# Fitting a nanobody to a loop on YkuD

A phenylalanine sits at the end of a Pro-Gly-Gly-Pro loop in YkuD, a putative L,D-transpeptidase from Bacillus subtilis. The glycines leave the backbone accessible, while the rings around them offer nonpolar surface. Here a nanobody aimed at that site goes through successive mutations, each round starting from the best design so far, the baseline. All the structures and binding outcomes are computed, and none comes from an experiment.

The target sequence: MLTYQVKQGDTLNSIAADFRISTAALLQANPSLQAGLTAGQSIVIPGLPDPYTIPYHIAVSIGAKTLTLSLNNRVMKTYPIAVGKILTQTPTGEFYIINRQRNPGGPFGAYWLSLSKQHYGIHGTNNPASIGKAVSKGCIRMHNKDVIELASIVPNGTRVTINR

The starting nanobody: QWQLVESGGGLVQAGGSLRLSCTASGFTERLDLMGWYRQTAGNEREWVAFIRTDGTTWYADSVKGRFTISRDNAKNTVYLQMNSLKPEDTAVYYCAARMEGWGPSDQYWGQGTPVTVSS

In silico complex, binder last:
Amino acid sequence: MLTYQVKQGDTLNSIAADFRISTAALLQANPSLQAGLTAGQSIVIPGLPDPYTIPYHIAVSIGAKTLTLSLNNRVMKTYPIAVGKILTQTPTGEFYIINRQRNPGGPFGAYWLSLSKQHYGIHGTNNPASIGKAVSKGCIRMHNKDVIELASIVPNGTRVTINR
Amino acid sequence: QWQLVESGGGLVQAGGSLRLSCTASGFTERLDLMGWYRQTAGNEREWVAFIRTDGTTWYADSVKGRFTISRDNAKNTVYLQMNSLKPEDTAVYYCAARMEGWGPSDQYWGQGTPVTVSS
């Protein structure tokens, strides 16, 4: 199962929201959390595999506006992406793919992949002209064909590193 | 306590029209995307139409040109005008709503309103 290292400023509610699980499920998987939450503590996220059993890694460069897929630390493919505007920048750090929805409707194009950050994801678009630009409210946009391909390759639990 | 309450479903003959409405109440934050899904027995819910607070709309291909979504932000109400109805539009129609910035996995659901289109 995925283990998460608690960061300064995290709460039980914020971690549950980021991983789209209930606080009850998080407490049930981690009985010690009834005594409180401590930065640096490792906790189990139920419903997700150990990410280090997954040979894929996704690296996002905000500055280059690229998403790079690696298999066993070797680059397989690099995709162009849209990222957040200056005032609504795409968050940096280490995340995981935690769930997904084919054909989500609305502004999300052909596929949605949730990141372990509340409200953020990797998704398609019906506005391909936006790809290569910093124009979103923070989500990572891909061409529909690219996000469909990515979703067919990587499982939930896949690590996503987002850098400037 | 939040609620999404649908109304306007019923029985109609093919070629006819219905207007669904969904009123949101009891939410502490503004609902940005509101819209409709539908579900037939034994199948997954499929999206139908969405509208954002700024008036931007999205339609599934199967309903484009026949259905129109609209919204009254002051009343927190979304409407679905369904024209030229076909028997394949028979389903339970669910209102769905999302806060600003939410993805599709983080949405609220109404209880559903059944629509039957007879041939």

Numbering runs sequentially along each chain, without an antibody scheme. Both chains have a Pro104.

At the start, the nanobody's Leu33 (CDR1), Trp47 (framework) and Trp58 (CDR2) lie against the target loop from Gly105 to Pro107. Its CDR3 supplies the rest. Binder Pro104 nestles against that phenylalanine, Phe108, along with target Gln101, Pro104 and Trp112. Binder Trp102 meets target His119, and binder Glu100 and Asp106 form salt bridges with target Lys137 and Arg20, respectively.

## CDR3 and the surface around target His119

Round 1 tries R30S+S105G, and the modelled interaction gets slightly weaker. Position 30, in CDR1, has no lasting contact as either residue. Ser105, in CDR3, brushes target Arg20, Asn99, Trp112 and Ser114, and glycine gives up even that. A looser CDR3 could be the cost, though the two mutations are not separated.

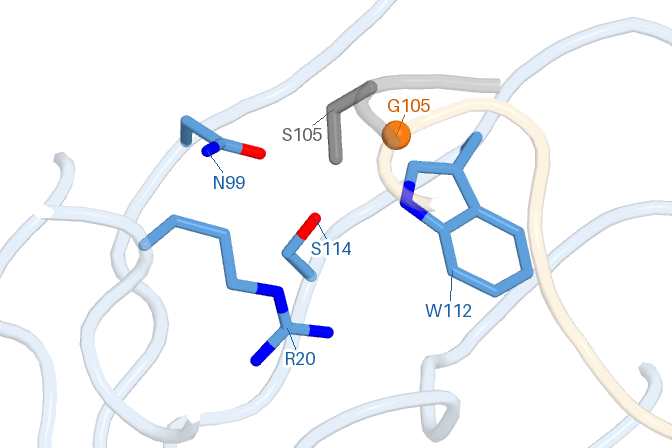
S105G beside target Arg20, Asn99, Trp112 and Ser114, with the old side chain gray, the new residue orange and the target blue. The close-ups each come from a single predicted structure, whose polar contacts are dashed; the text follows the consensus of the predictions, so the two can differ.

With W102T in round 2, the predicted interaction is about as strong as before. Threonine still rests on target His119 but lacks the tryptophan's hydrogen bond. Both salt bridges disappear, while the binder's framework Tyr37 gains hydrogen bonds to target Gln101 and the backbone of target Pro104. Gains and losses may cancel, and the baseline stays.

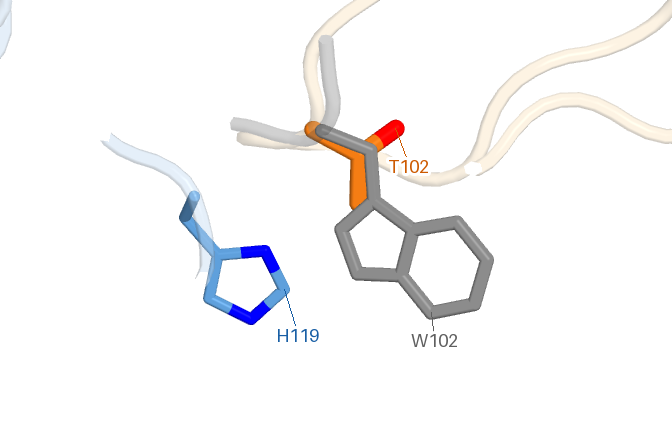
W102T next to target His119.

Round 3, W58F+E100S, also leaves the modelled strength essentially unchanged. Phenylalanine covers target Gly106 and Pro107 as tryptophan did, suggesting that a smaller ring is enough. At binder position 100, serine replaces the salt bridge to target Lys137 with a hydrogen bond. Neither mutation is kept.

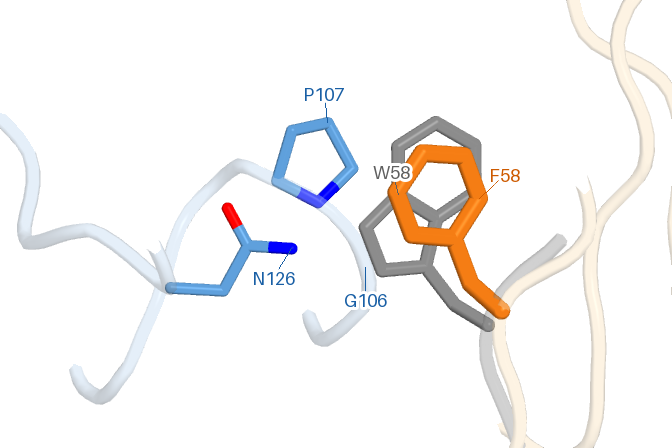
W58F with target Gly106, Pro107 and Asn126.

P104L+S105A makes little difference to the computed interaction in round 4. The leucine lies against target Arg100 and Gln101, giving up proline's contacts with target Pro104, Phe108 and Trp112, and the alanine settles against target Arg20. Binder Tyr37 again picks up hydrogen bonds, which may compensate.

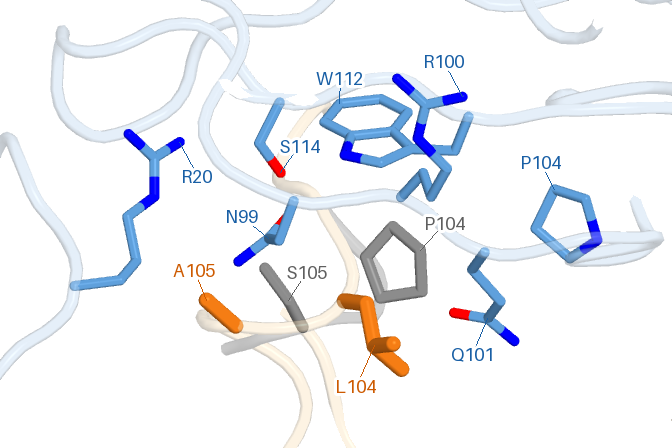
P104L+S105A among target Arg20, Asn99, Arg100, Gln101, Pro104, Trp112 and Ser114.

Round 5 combines W102S+P104N, and predicted binding holds level. The nanobody shifts, letting the backbone of its Ser102 hydrogen-bond to the backbone of target His119 and Tyr120. Its Asn104 only grazes target Arg20, Trp112 and Ser114. Binder Glu29 finds target Gln118 and His119, but both salt bridges go. The new arrangement brings no advantage and is set aside.

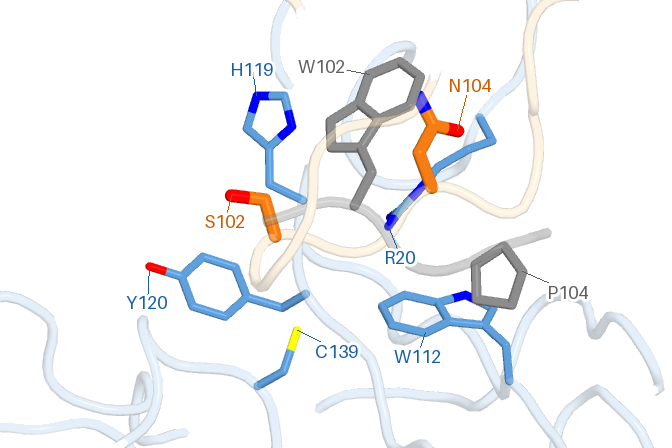
W102S+P104N, with the old binder laid onto the new pose, near target Arg20, Trp112, His119, Tyr120 and Cys139.

## The proline-glycine loop and its surroundings

In round 6, E29F+T53S produces no appreciable change in modelled strength. Neither the CDR1 nor the CDR2 position holds a steady contact, before or after. Elsewhere, binder Tyr37 gains its hydrogen bonds and binder Glu44 pairs with target Arg102, while the links from binder Glu100 to target Lys137 and binder Trp102 to target His119 lapse. Local contacts don't explain these distant changes.

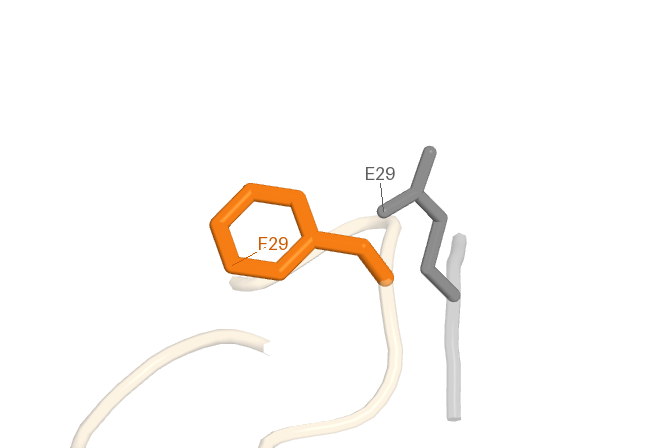
E29F, with no target residue near enough to draw.

Round 7 brings F50H+R98W, and the predicted interaction is neither stronger nor weaker. In CDR2, histidine sits against target Gly106 and Pro107, where phenylalanine only skimmed Gly106. In CDR3, tryptophan loses the arginine's faint touch on target Phe108, so a large ring does not guarantee contact. The salt bridge to target Arg20 is also lost.

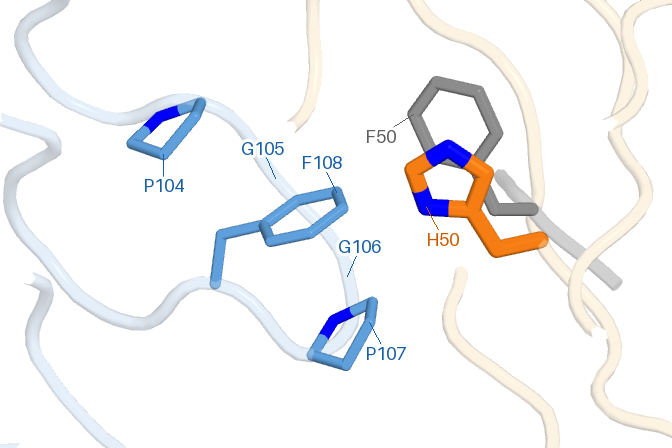
F50H beside the target loop from Pro104 to Phe108.

F50L+D106Y, in round 8, weakens the modelled interaction. The nanobody can no longer be placed reliably, so there are no new contacts to interpret. Tyrosine cannot reproduce the aspartate's salt bridge to target Arg20, but other variants lose that bridge without penalty. The tyrosine's bulk or the loss of the ring near target Gly106 could also matter.

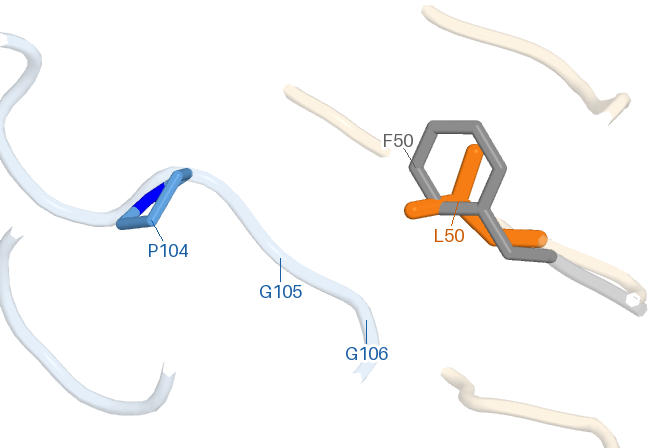
F50L with target Pro104, Gly105 and Gly106.

Round 9 tests R52Q+W102L, with much the same computed binding as the baseline. Glutamine drops a marginal CDR2 contact with target Pro107, and leucine leans on target His119 without a hydrogen bond. Binder Tyr37 and Arg98 gain hydrogen bonds to the backbone of target Pro104 as the bridge to target Lys137 goes. The starting nanobody is still the baseline.

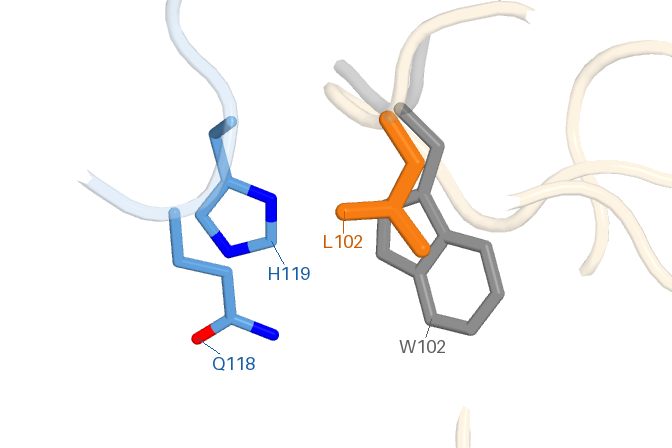
W102L beside target Gln118 and His119.

Round 10 pairs R30S+R98L, and the modelled interaction gets much stronger. Binder Ser30 makes no steady contact, but Leu98 now presses against target Phe108, which arginine hardly reached. Binder Tyr37, Trp47 and Phe50 also gain contacts along target Pro104 and Gly105. A medium-sized aliphatic side chain plausibly suits the phenyl ring better than charged arginine or bulky tryptophan, although R98L is not tested alone. Both mutations enter the baseline.

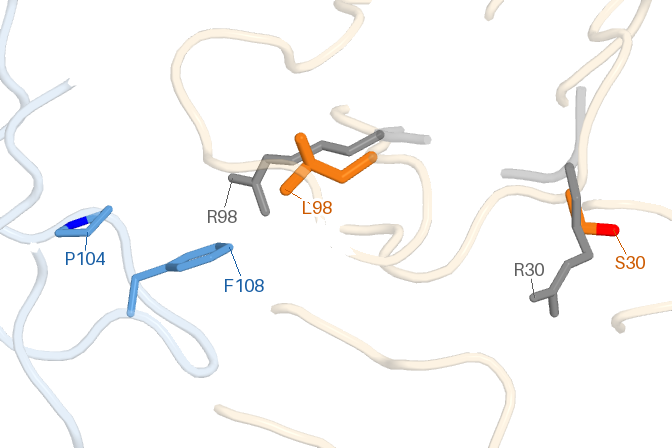
R30S+R98L, with target Pro104 and Phe108.

## CDR3 against the target's strands

S105A alone, in round 11, makes the predicted interaction a little weaker. In the new baseline, binder Ser105 hydrogen-bonds to target Arg20 and Ser114, whereas alanine only brushes them and their neighbours. Since the mutation removes just a hydroxyl, those bonds are the likely difference. Serine stays.

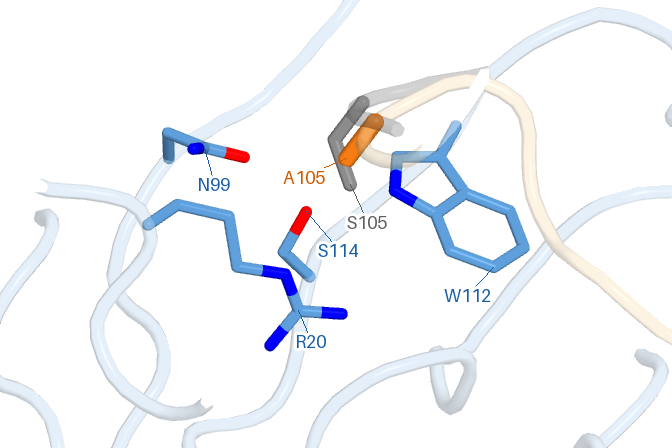
S105A among target Arg20, Asn99, Trp112 and Ser114.

Round 12 introduces L98I+S105T, and the modelled interaction strengthens slightly. Isoleucine keeps the contact with target Phe108. Threonine loses the hydrogen bond to target Arg20 but retains the one to Ser114, and it fits against target Asn99, Arg100 and Trp112. Its extra methyl may outweigh some lost contact with target Lys137 and His119, though isoleucine could contribute too. The pair is carried forward.

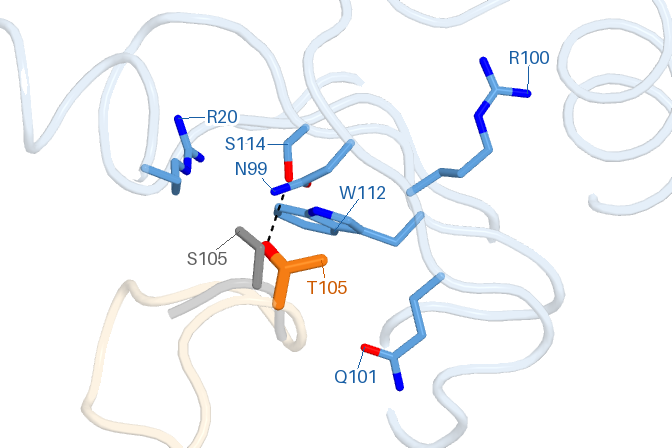
S105T with target Arg20, Asn99, Arg100, Gln101, Trp112 and Ser114.

After P104G+T105S in round 13, the computed interaction is far weaker. The pose shifts, and both new residues form backbone hydrogen bonds with target His119. Binder Ser105 moves onto target Phe108 and Trp112, where the proline used to sit, leaving the threonine's contacts with target Asn99, Arg100 and Ser114 behind. Serine served well in the previous baseline, so suspicion falls on exchanging a rigid ring for flexible glycine, but the pair cannot prove it.

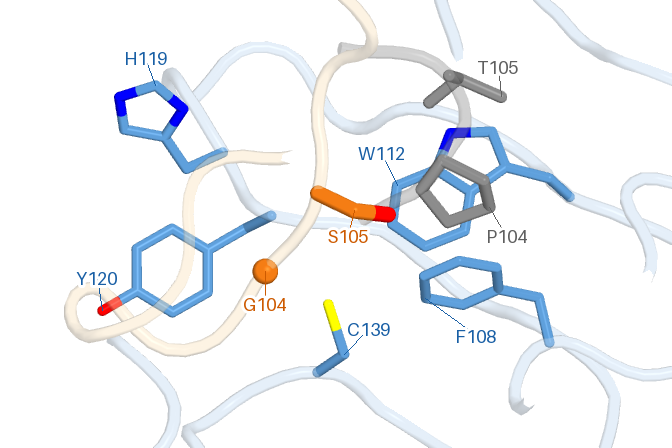
P104G+T105S, with the old binder laid onto the new pose, near target Phe108, Trp112, His119, Tyr120 and Cys139.

Round 14, W102Q+P104V, gives a weaker modelled interaction. Glutamine stays against target His119 without the tryptophan's hydrogen bond. Valine touches the same target residues as proline (Pro104, Phe108 and Trp112), and binder Asp32 even gains a salt bridge to target Lys137. The contacts alone offer no clear explanation.

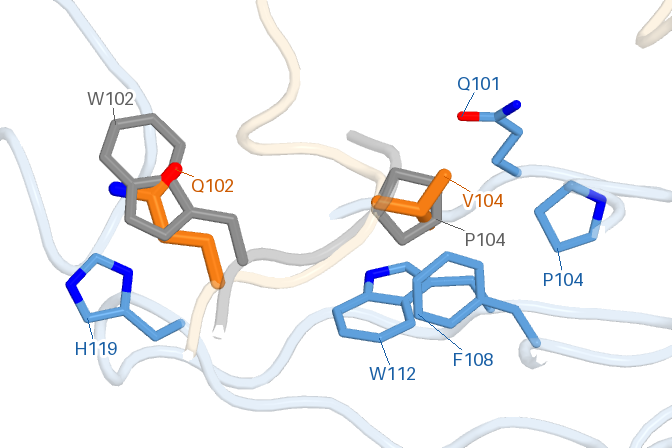
W102Q+P104V with target Gln101, Pro104, Phe108, Trp112 and His119.

Round 15 takes W102Q by itself, and predicted strength is about unchanged, so tryptophan remains. The glutamine only grazes target Phe108 and His119, while the backbone of binder Gly101 takes up a hydrogen bond to that histidine. This points to P104V as the liability in round 14, at least alongside glutamine. Proline's shape or backbone restraint may provide something that valine cannot.

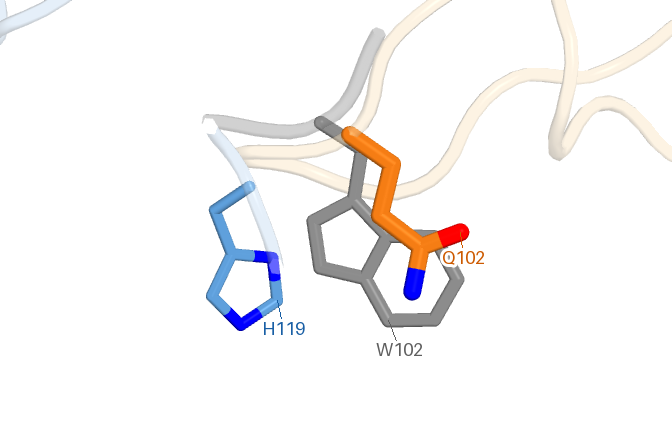
W102Q next to target His119.

## Between target Arg20 and His119

D106E, in round 16, makes the modelled interaction slightly stronger. The binder's aspartate formed a salt bridge with target Arg20, while glutamate lies against target His119 and hydrogen-bonds to it. The charge is the same, so the benefit probably comes from the reach of an extra methylene. Glu106 joins the baseline.

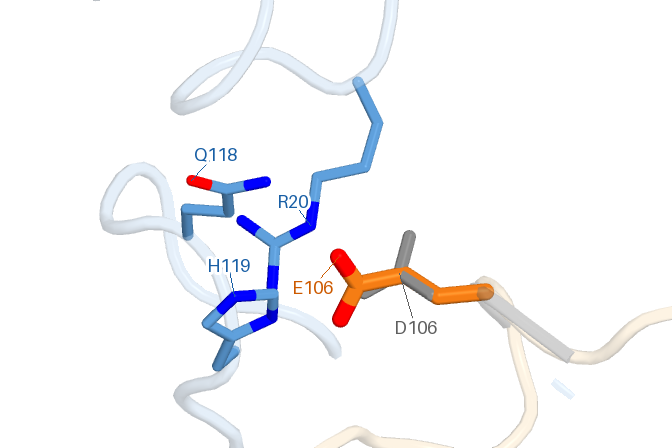
D106E with target Arg20, Gln118 and His119.

Round 17 tries E106N, and the predicted interaction gets weaker. The shorter, neutral asparagine lets go of target His119 and scarcely reaches target Arg20. Binder Trp102 loses its hold on the histidine too, and binder Arg52 ends up near the like-charged target Lys137. Both length and charge may matter here, and glutamate is retained.

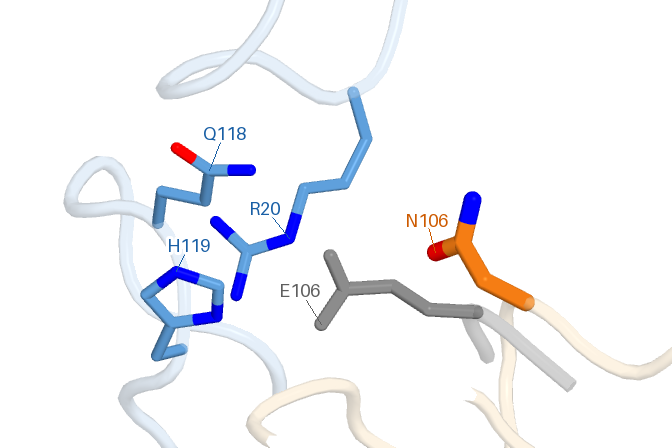
E106N with target Arg20, Gln118 and His119.

## The whole interface

The best design is the one from round 16. It carries R30S+R98I+S105T+D106E, its interface is predicted with confidence, and its modelled interaction is far stronger than that of the starting nanobody.

Its sequence: QWQLVESGGGLVQAGGSLRLSCTASGFTESLDLMGWYRQTAGNEREWVAFIRTDGTTWYADSVKGRFTISRDNAKNTVYLQMNSLKPEDTAVYYCAAIMEGWGPTEQYWGQGTPVTVSS

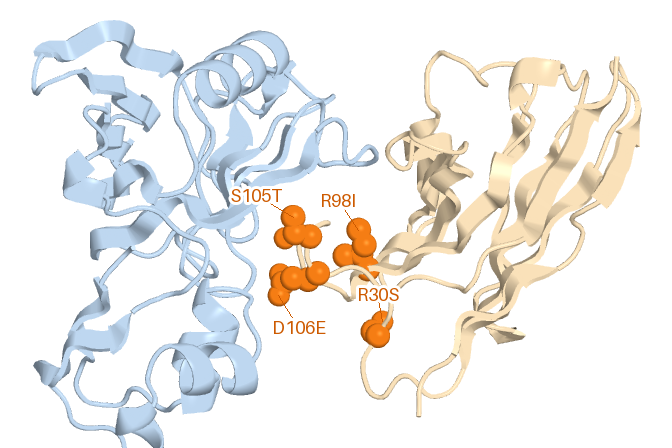
The whole final complex, with the target pale blue, the binder pale orange and the side chains that differ from the start as orange spheres.

The predictions favor a nonpolar cover for the target loop from Pro104 to Phe108. Binder Leu33, Trp47, Phe50 and Trp58 provide much of it, joined by isoleucine or leucine at position 98 against target Phe108. Polar contacts surround that cover: binder Tyr37 hydrogen-bonds to target Gln101 and the loop backbone, while binder Glu44 and Glu100 pair with target Arg102 and Lys137.

Further along CDR3, the predictions favor proline at 104 against the target's aromatic rings, a small hydroxyl-bearing residue at 105 for target Ser114, and glutamate at 106 to reach target His119. Binder position 102 is more forgiving, accepting several smaller side chains with little predicted change. The choices to avoid are alanine at 105 once the hydroxyl is engaged, asparagine at 106 and, on the less direct evidence of paired mutations, glycine or valine in place of the binder's Pro104.